The target was a methyltransferase domain-containing protein from the PVC group: MADAQDINRNQAAKFYTAAKSSRQYYESFLVSNCLDKNVLEYGCGSGSYSFFLARHLANKVTGIDISAAAIESARAQAKVQNLGKAAFLVMDAEATEFDDDCFDVICGTGILHHLNLGKALKEIARILRPGGSAIFIEPMGYNQAINIYRRLTPHLRVKDEHPLKYEDLRLIKSFFQEADFKFFHFFSLLAVPFRNMAIFPFLLNFLDYIDGKLAALLPFLRIFYWQVVITLKNQDKSRSLGV

The starting design was a 73-residue minibinder: GEPPTEFLFRLNKKDKDRVAAIKKKYDAPDIIVVMYIKGETLYALIKLEPGGDYERFMRNYEELLKVKEESEQ

Predicted structure:
Amino acid sequence: MADAQDINRNQAAKFYTAAKSSRQYYESFLVSNCLDKNVLEYGCGSGSYSFFLARHLANKVTGIDISAAAIESARAQAKVQNLGKAAFLVMDAEATEFDDDCFDVICGTGILHHLNLGKALKEIARILRPGGSAIFIEPMGYNQAINIYRRLTPHLRVKDEHPLKYEDLRLIKSFFQEADFKFFHFFSLLAVPFRNMAIFPFLLNFLDYIDGKLAALLPFLRIFYWQVVITLKNQDKSRSLGV
Amino acid sequence: GEPPTEFLFRLNKKDKDRVAAIKKKYDAPDIIVVMYIKGETLYALIKLEPGGDYERFMRNYEELLKVKEESEQ
Repeated sequence: MADAQDINRNQAAKFYTAAKSSRQYYESFLVSNCLDKNVLEYGCGSGSYSFFLARHLANKVTGIDISAAAIESARAQAKVQNLGKAAFLVMDAEATEFDDDCFDVICGTGILHHLNLGKALKEIARILRPGGSAIFIEPMGYNQAINIYRRLTPHLRVKDEHPLKYEDLRLIKSFFQEADFKFFHFFSLLAVPFRNMAIFPFLLNFLDYIDGKLAALLPFLRIFYWQVVITLKNQDKSRSLGV
Repeated sequence: GEPPTEFLFRLNKKDKDRVAAIKKKYDAPDIIVVMYIKGETLYALIKLEPGGDYERFMRNYEELLKVKEESEQ
């Protein structure tokens, strides 16, 4: 079984030890929206969340990734786990081979910041059913501690990596009138140096609580948070035909 | 072959308070619990974070299983 552990280990694991609250929000959305639905995972990697969805929630899960090696691994693991509801395809998320209106839900973690966002958003809007939903967890580009880390570890960066900025959030809003942004992990990053100590779980929970209160009291700080969870609702295309 | 670290329960919404008490009892940084009601069904996801207390997690699982079994009688 591939789970949230595998995703965290693959994405600069020390900082992702603090990413509990954003994962909880994302997983809560999946439970709420994917039951008996046809789900597409954008940038599925080795299949961790696709297996979770196929095992517990979805009618059918399709996972796509540009990496043939990742897809081969996901297919092999799906066979081992007898997950007939999960299918994995090597595919470019900016220009998929799916028909219009194919999916009830599209989800992804750490994928949009690798893509040409405008192309990806157009494709998401095309393949998502009218009134369908999408959710993504993505890094933001304004957290100073994370930006210092990025500058000190260029060998861990892929060349097409571009954490989201304010203009990217505006672009998302221009494609999806029903787009919501929830921001996670500001002071909770202060727990990272203590990740191997017994106090870590308690410190993390406390700092996550403070982060939530600050986002509510001081909204201008939200853009400096490390991660954004983006939820989208596709427009009802049958109603728009009246134009 | 690894031991399971996540379970999704489909329970009756009448058991919401009992499940919430179990969630509070096992509230810990290494155990994620999500509750969601749709129609008459209460969905409860429990998940153990890496390196978490597996024995405590399985006691949480067993209490939720008992709620399910007692509700189906």

The site on the target was mostly helical. One stretch ran from the polar Thr17, Lys20, Arg23, Gln24 and Glu27 to the hydrophobic Val31 and Leu35. Phe52, Arg55 and His56 formed a second patch, and Phe200, Pro201, Leu204 and Asn205 a third. All structures and binding outcomes here were computed, not measured. Each candidate was made from the template, meaning the best design so far, beginning with a starting design that could not be placed reliably on the target.

When E6R was introduced into the template, predicted binding weakened. The replacement reversed a charge on the binder's first strand, but neither version had a trustworthy pose, so no contact could explain the loss. Glu6 stayed.

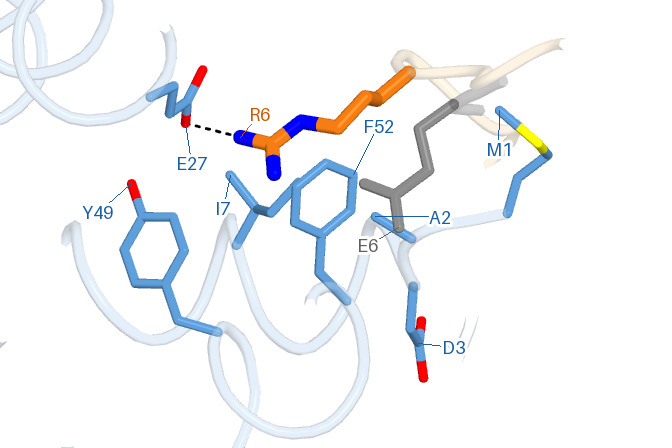
The E6R replacement, with the old side chain in gray, the new one in orange and target residues, including Glu27, Tyr49 and Phe52, in blue. Dashes in these pictures mark polar contacts in a single prediction; the discussion ignores those that don't recur across predictions.

Relative to the template, V33S, K47R and F57L together made a far better predicted binder, and a well-defined pose emerged. Ser33, on the second strand, formed a backbone hydrogen bond to target Gln24. Arg47, on the third, lay against target Glu27 and made a salt bridge with it, despite the nearby positive charge of target Arg23. Leu57, in the second helix, had no lasting contact. The new polar pairings may have helped settle the binder, although no single replacement could be credited. All three were carried forward.

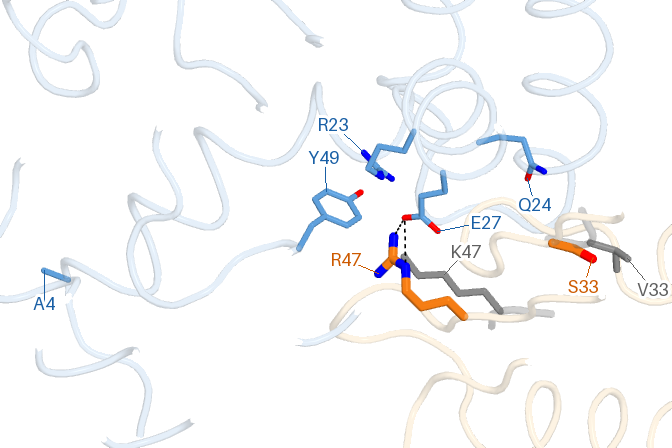
K47R and V33S, shown with target residues including Arg23, Gln24 and Glu27.

The computed effect of E2P on binding was favorable, and this candidate became the template. Neither residue at this loop position near the binder's N-terminus engaged the target steadily. Proline restricts the backbone and may have stiffened the tail, but the contacts offered no explanation.

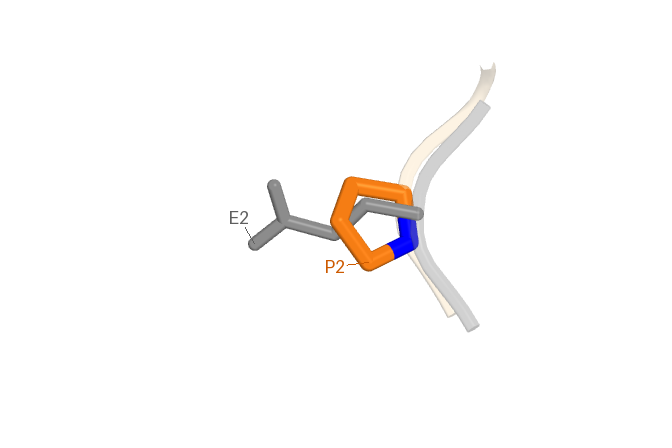
E2P, with no target residue near enough to be drawn.

The candidate carrying P4Q and E6D outperformed the template by a wide margin in predicted binding. Gln4 only grazed target Arg55 and His56, from a loop position where proline had made no stable contact. Glu6 had already formed a salt bridge with Arg55, while resting against and hydrogen bonding to His56. Asp6 kept all of that and added a backbone hydrogen bond to His56 and packing against target Phe52. The shorter acid plausibly let the strand sit closer, though its effect was not separated from that of Gln4. Both were kept.

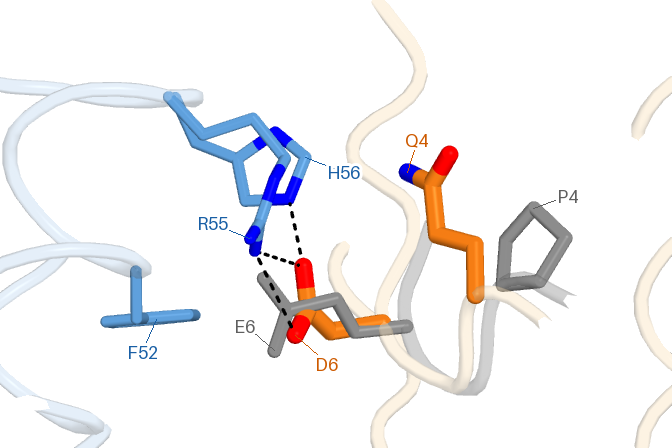
E6D and P4Q beside target Phe52, Arg55 and His56.

With S33Y, Y36I and E49D, the binder was predicted to be poorer than the template, which was retained. Tyr33 preserved the backbone bond to target Gln24, and Asp49 kept its loop's salt bridge to target Arg23 but no longer packed against it. On the second strand, Tyr36 had covered target Val31, Ser32 and Leu35 and hydrogen bonded to the Ser32 backbone, whereas Ile36 reached only Val31. Binder Pro29 also lost target Leu204. The shorter side chains at 36 and 49 may have cost more than was recovered by new contacts from binder Gln4 to target Arg55 and binder Lys38 to the Ser32 backbone.

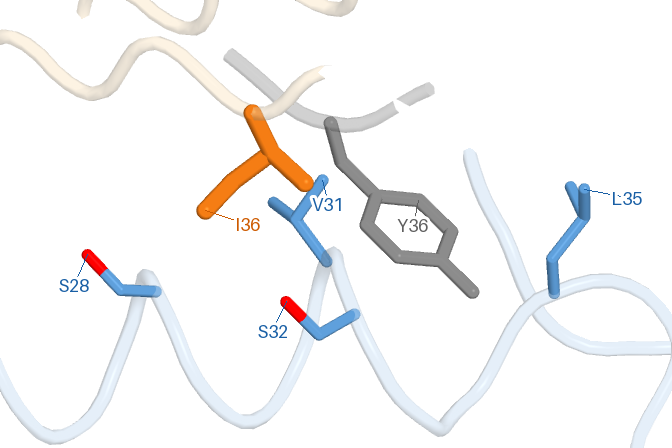
Y36I with target Ser28, Val31, Ser32 and Leu35.

When D27F and R47K were introduced, modelled binding weakened sharply, and neither was kept. Binder Asp27, in a loop, had formed a salt bridge with target Lys20, while Phe27 merely brushed target Asn205. Binder Ala28 and Ile31 lost their backbone hydrogen bonds to Lys20, and Pro29 gained one but left target Leu204. Lys47 still packed and paired with target Glu27, so the disturbed loop seemed the likelier cause, although the replacements were not tested separately.

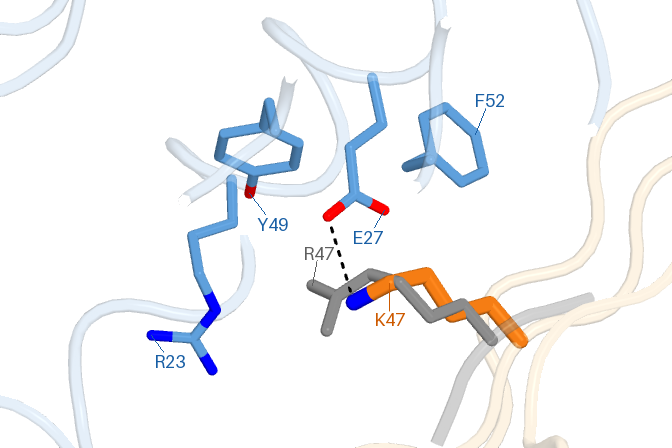
R47K with target Arg23, Glu27, Tyr49 and Phe52.

Compared with the template, Y61R gave a poorer predicted binder and was dropped. Neither side chain at this second-helix position was in steady touch with the target. Elsewhere, binder Ile32 lost its packing against target Arg23, and binder Asp27 gained a hydrogen bond to target Asn205. Exchanging an aromatic ring for a charge may have acted indirectly, through the binder's own fold.

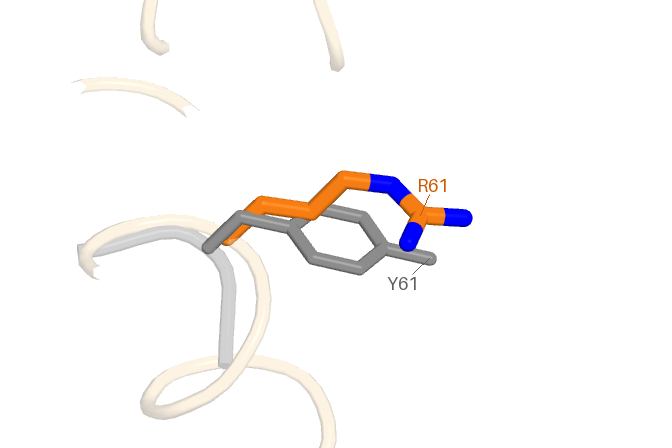
Y61R, with no target residue within drawing distance.

The predicted effect of D6Y was strongly unfavorable. Asp6 had tied the first strand to target Phe52, Arg55 and His56, and with tyrosine there the binder could no longer be positioned with confidence. A bulky neutral ring cannot replace the salt bridge and probably fitted poorly where the small acid had sat. This single replacement pointed to Asp6 as an anchor, and the template kept it.

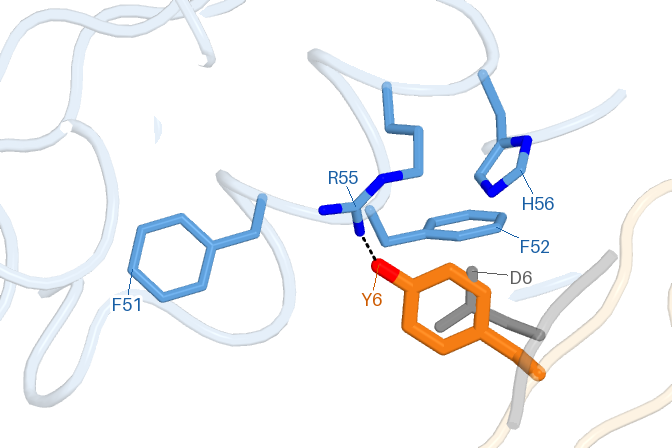
D6Y with target Phe51, Phe52, Arg55 and His56.

The K23F candidate outperformed the template in computed binding and replaced it. Neither lysine nor phenylalanine at this position in the binder's first helix made a persistent target contact. Binder Ile32 gained packing against target Lys20, while binder Tyr36 lost its hydrogen bond to the backbone of target Ser32. That exchange did not clearly explain the gain, and better packing within the binder remained only a possibility.

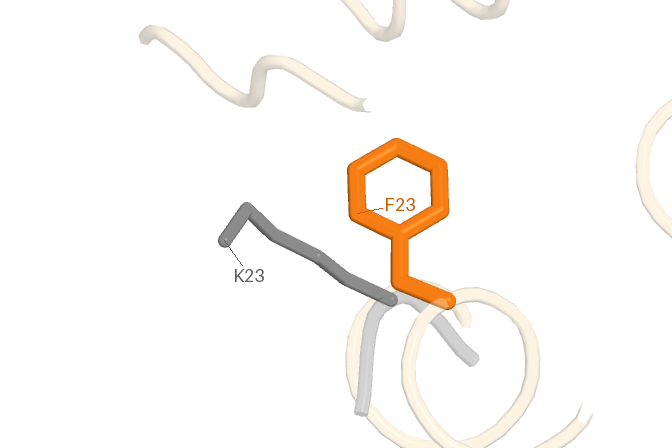
K23F, with no target residue close enough to appear.

With D27E, the binder was expected to be about on par with the template. The longer acid gave up the salt bridge to target Lys20 and hydrogen bonded to target Asn205 instead. One polar contact apparently compensated for the other, suggesting that this particular salt bridge was replaceable. Asp27 stayed in the template.

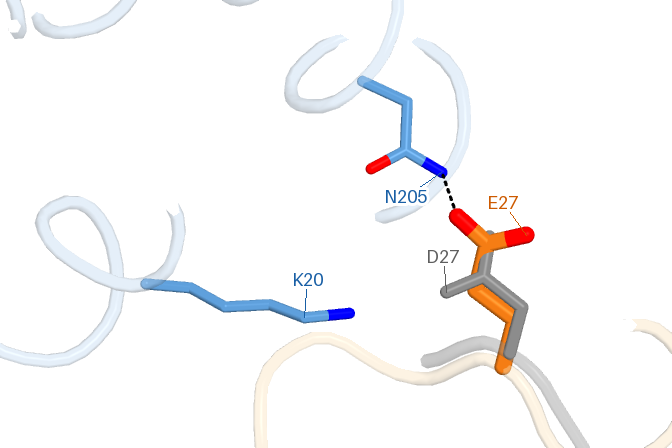
D27E with target Lys20 and Asn205.

When D27R was introduced, predicted binding weakened, and the template was unchanged. Arg27 lost the salt bridge to target Lys20 and, unlike glutamate, found no other lasting partner. Binder Pro29 also slipped off target Leu204. A positive side chain was presumably a poor match for a loop lying beside a lysine.

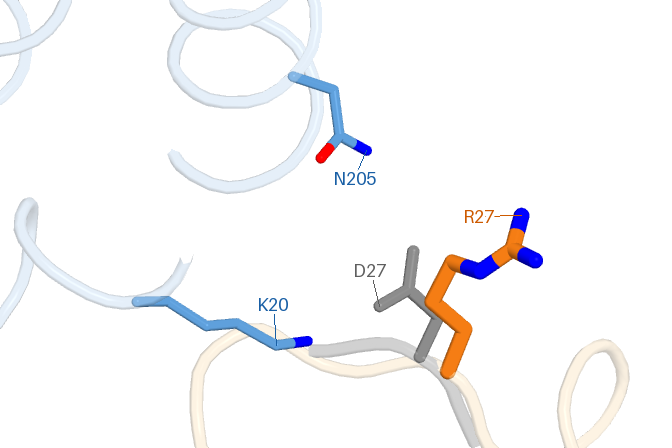
D27R with target Lys20 and Asn205.

Relative to the template, I32F and Y43L made a far poorer predicted binder, and both were discarded. Ile32, on the second strand, had nestled among target Lys20, Arg23, Gln24 and Glu27, but Phe32 touched only the latter two. Leu43, on the third strand, kept the tyrosine's contact with target Leu35 and added Val31. The pose shifted, bringing binder Leu8 onto target Leu57 and binder Arg10 into a salt bridge with target Asp36. Binder Asp27 and Ala28 lost their bonds to Lys20, while Pro29 gained a backbone bond to it and left target Phe200. The ring may have been too large for the isoleucine's place, though Leu43 could also have contributed.

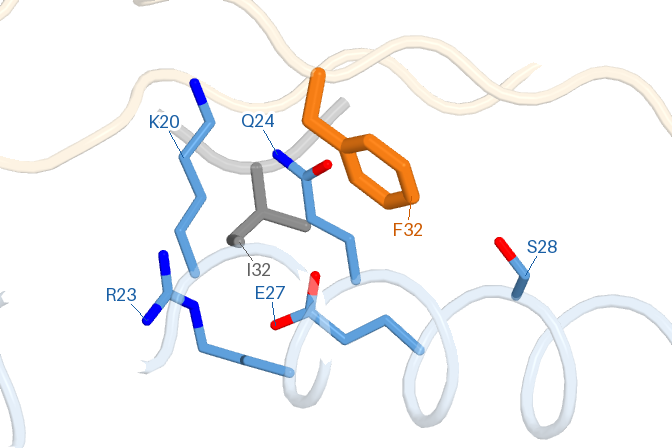
I32F with target Lys20, Arg23, Gln24, Glu27 and Ser28.

The modelled effect of L8V on binding was unfavorable, so Leu8 stayed. Both side chains rested against target His56 from the first strand, and the contacts alone did not account for the difference. Valine is shorter and may have covered the histidine ring less fully.

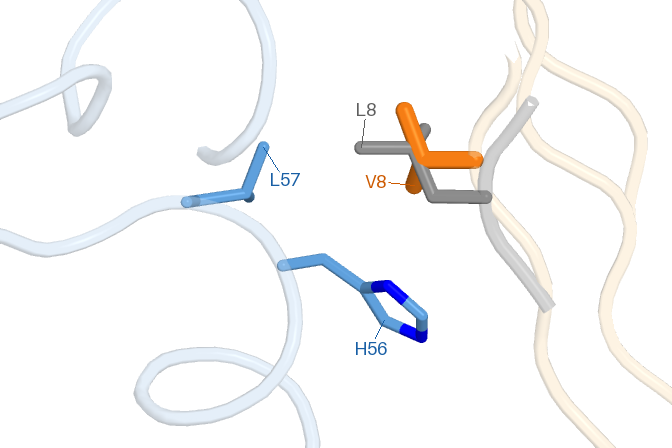
L8V with target His56 and Leu57.

The candidate combining D6H, F7L and P29A fell far short of the template in predicted binding and was set aside. His6 still lay against target Phe52 but lost the salt bridge to Arg55 and the hydrogen bonding to His56. Leu7 lost the phenylalanine's glancing touch on His56, and in the loop Ala29 kept target Phe200 and Pro201 but missed Leu204. Binder Gln4 gained packing against Arg55. Given the D6Y result, removing the acid was probably a major cause, although the other replacements could not be excluded.

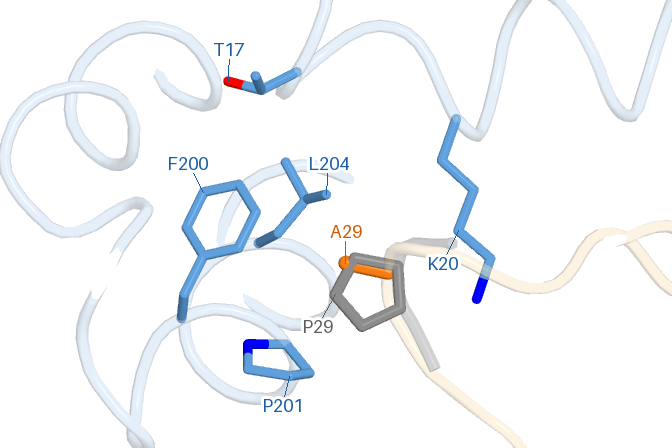
P29A with target Thr17, Lys20, Phe200, Pro201 and Leu204.

With A28D, the binder was predicted to be roughly level with the template, and Ala28 was retained. This loop residue bonded to target Lys20 through its backbone in both versions, which probably explains the tolerance. The added acid made no salt bridge of its own, and elsewhere binder Glu49 came near the like-charged target Glu27.

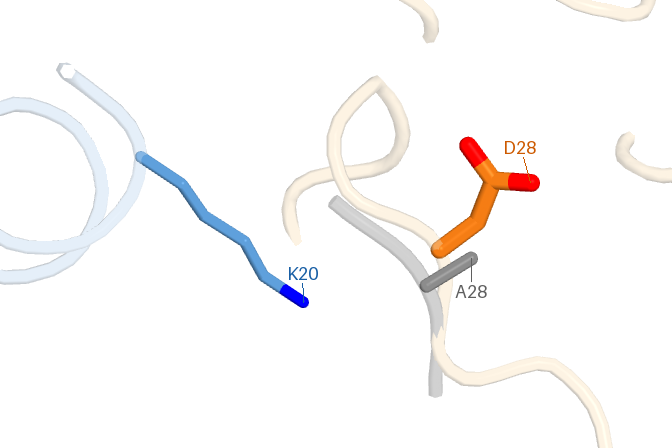
A28D with target Lys20.

When Y36H and E40D were introduced, computed binding was essentially unchanged, and neither was adopted. His36 still covered target Val31 and Ser32, losing Leu35 but gaining a hydrogen bond to Ser32. Loop position 40 had no regular target contact with either acid, and binder Glu49 stopped packing against target Arg23. Histidine seemed able to stand in for tyrosine, trading some hydrophobic coverage for a polar bond.

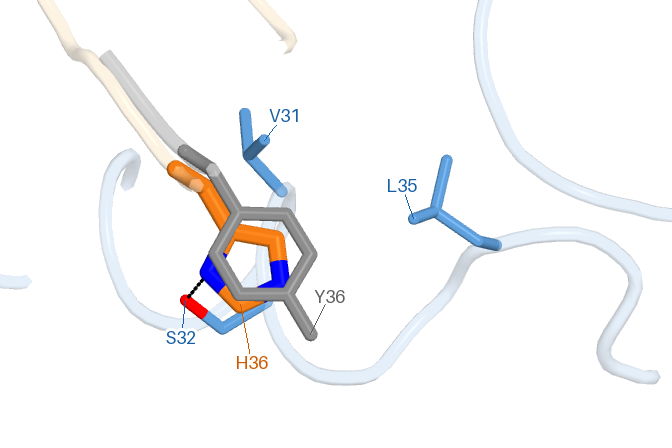
Y36H with target Val31, Ser32 and Leu35.

The best design overall was the K23F candidate, which also carried E2P, P4Q, E6D, V33S, K47R and F57L. It had a confidently modelled interface and was predicted to bind far better than the start.

Its sequence was: GPPQTDFLFRLNKKDKDRVAAIFKKYDAPDIISVMYIKGETLYALIRLEPGGDYERLMRNYEELLKVKEESEQ

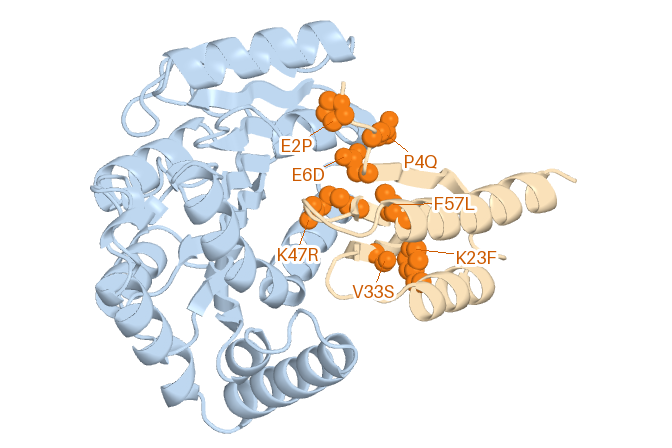
The whole final complex, with the target in pale blue, the binder in pale orange and the side chains that differ from the start as orange spheres.

For this target, the predictions favored a short acid at binder position 6, paired with target Arg55 and hydrogen bonded to His56, with leucine preferred to valine at 8. In the binder loop they favored aspartate or glutamate at 27, and the best design placed Pro29 against target Phe200, Pro201 and Leu204. Backbone hydrogen bonds joined binder residues 28 and 31 to target Lys20, and 33 to target Gln24.

Along the binder's strands, the favored arrangement had Ile32 among the long polar side chains of the target helix, and Val34, an aromatic ring at 36, Tyr43 and Leu45 over the surface around target Val31 and Leu35. Binder Arg47 and Glu49 supplied opposite charges for target Glu27 and Arg23. Away from the interface, Pro2, Phe23 and Tyr61 were preferred for reasons the contacts left open. The predictions argued against aromatic or positive residues at 6 and arginine at 27 and, less certainly because other replacements came with them, against phenylalanine at 27 or 32 and isoleucine at 36.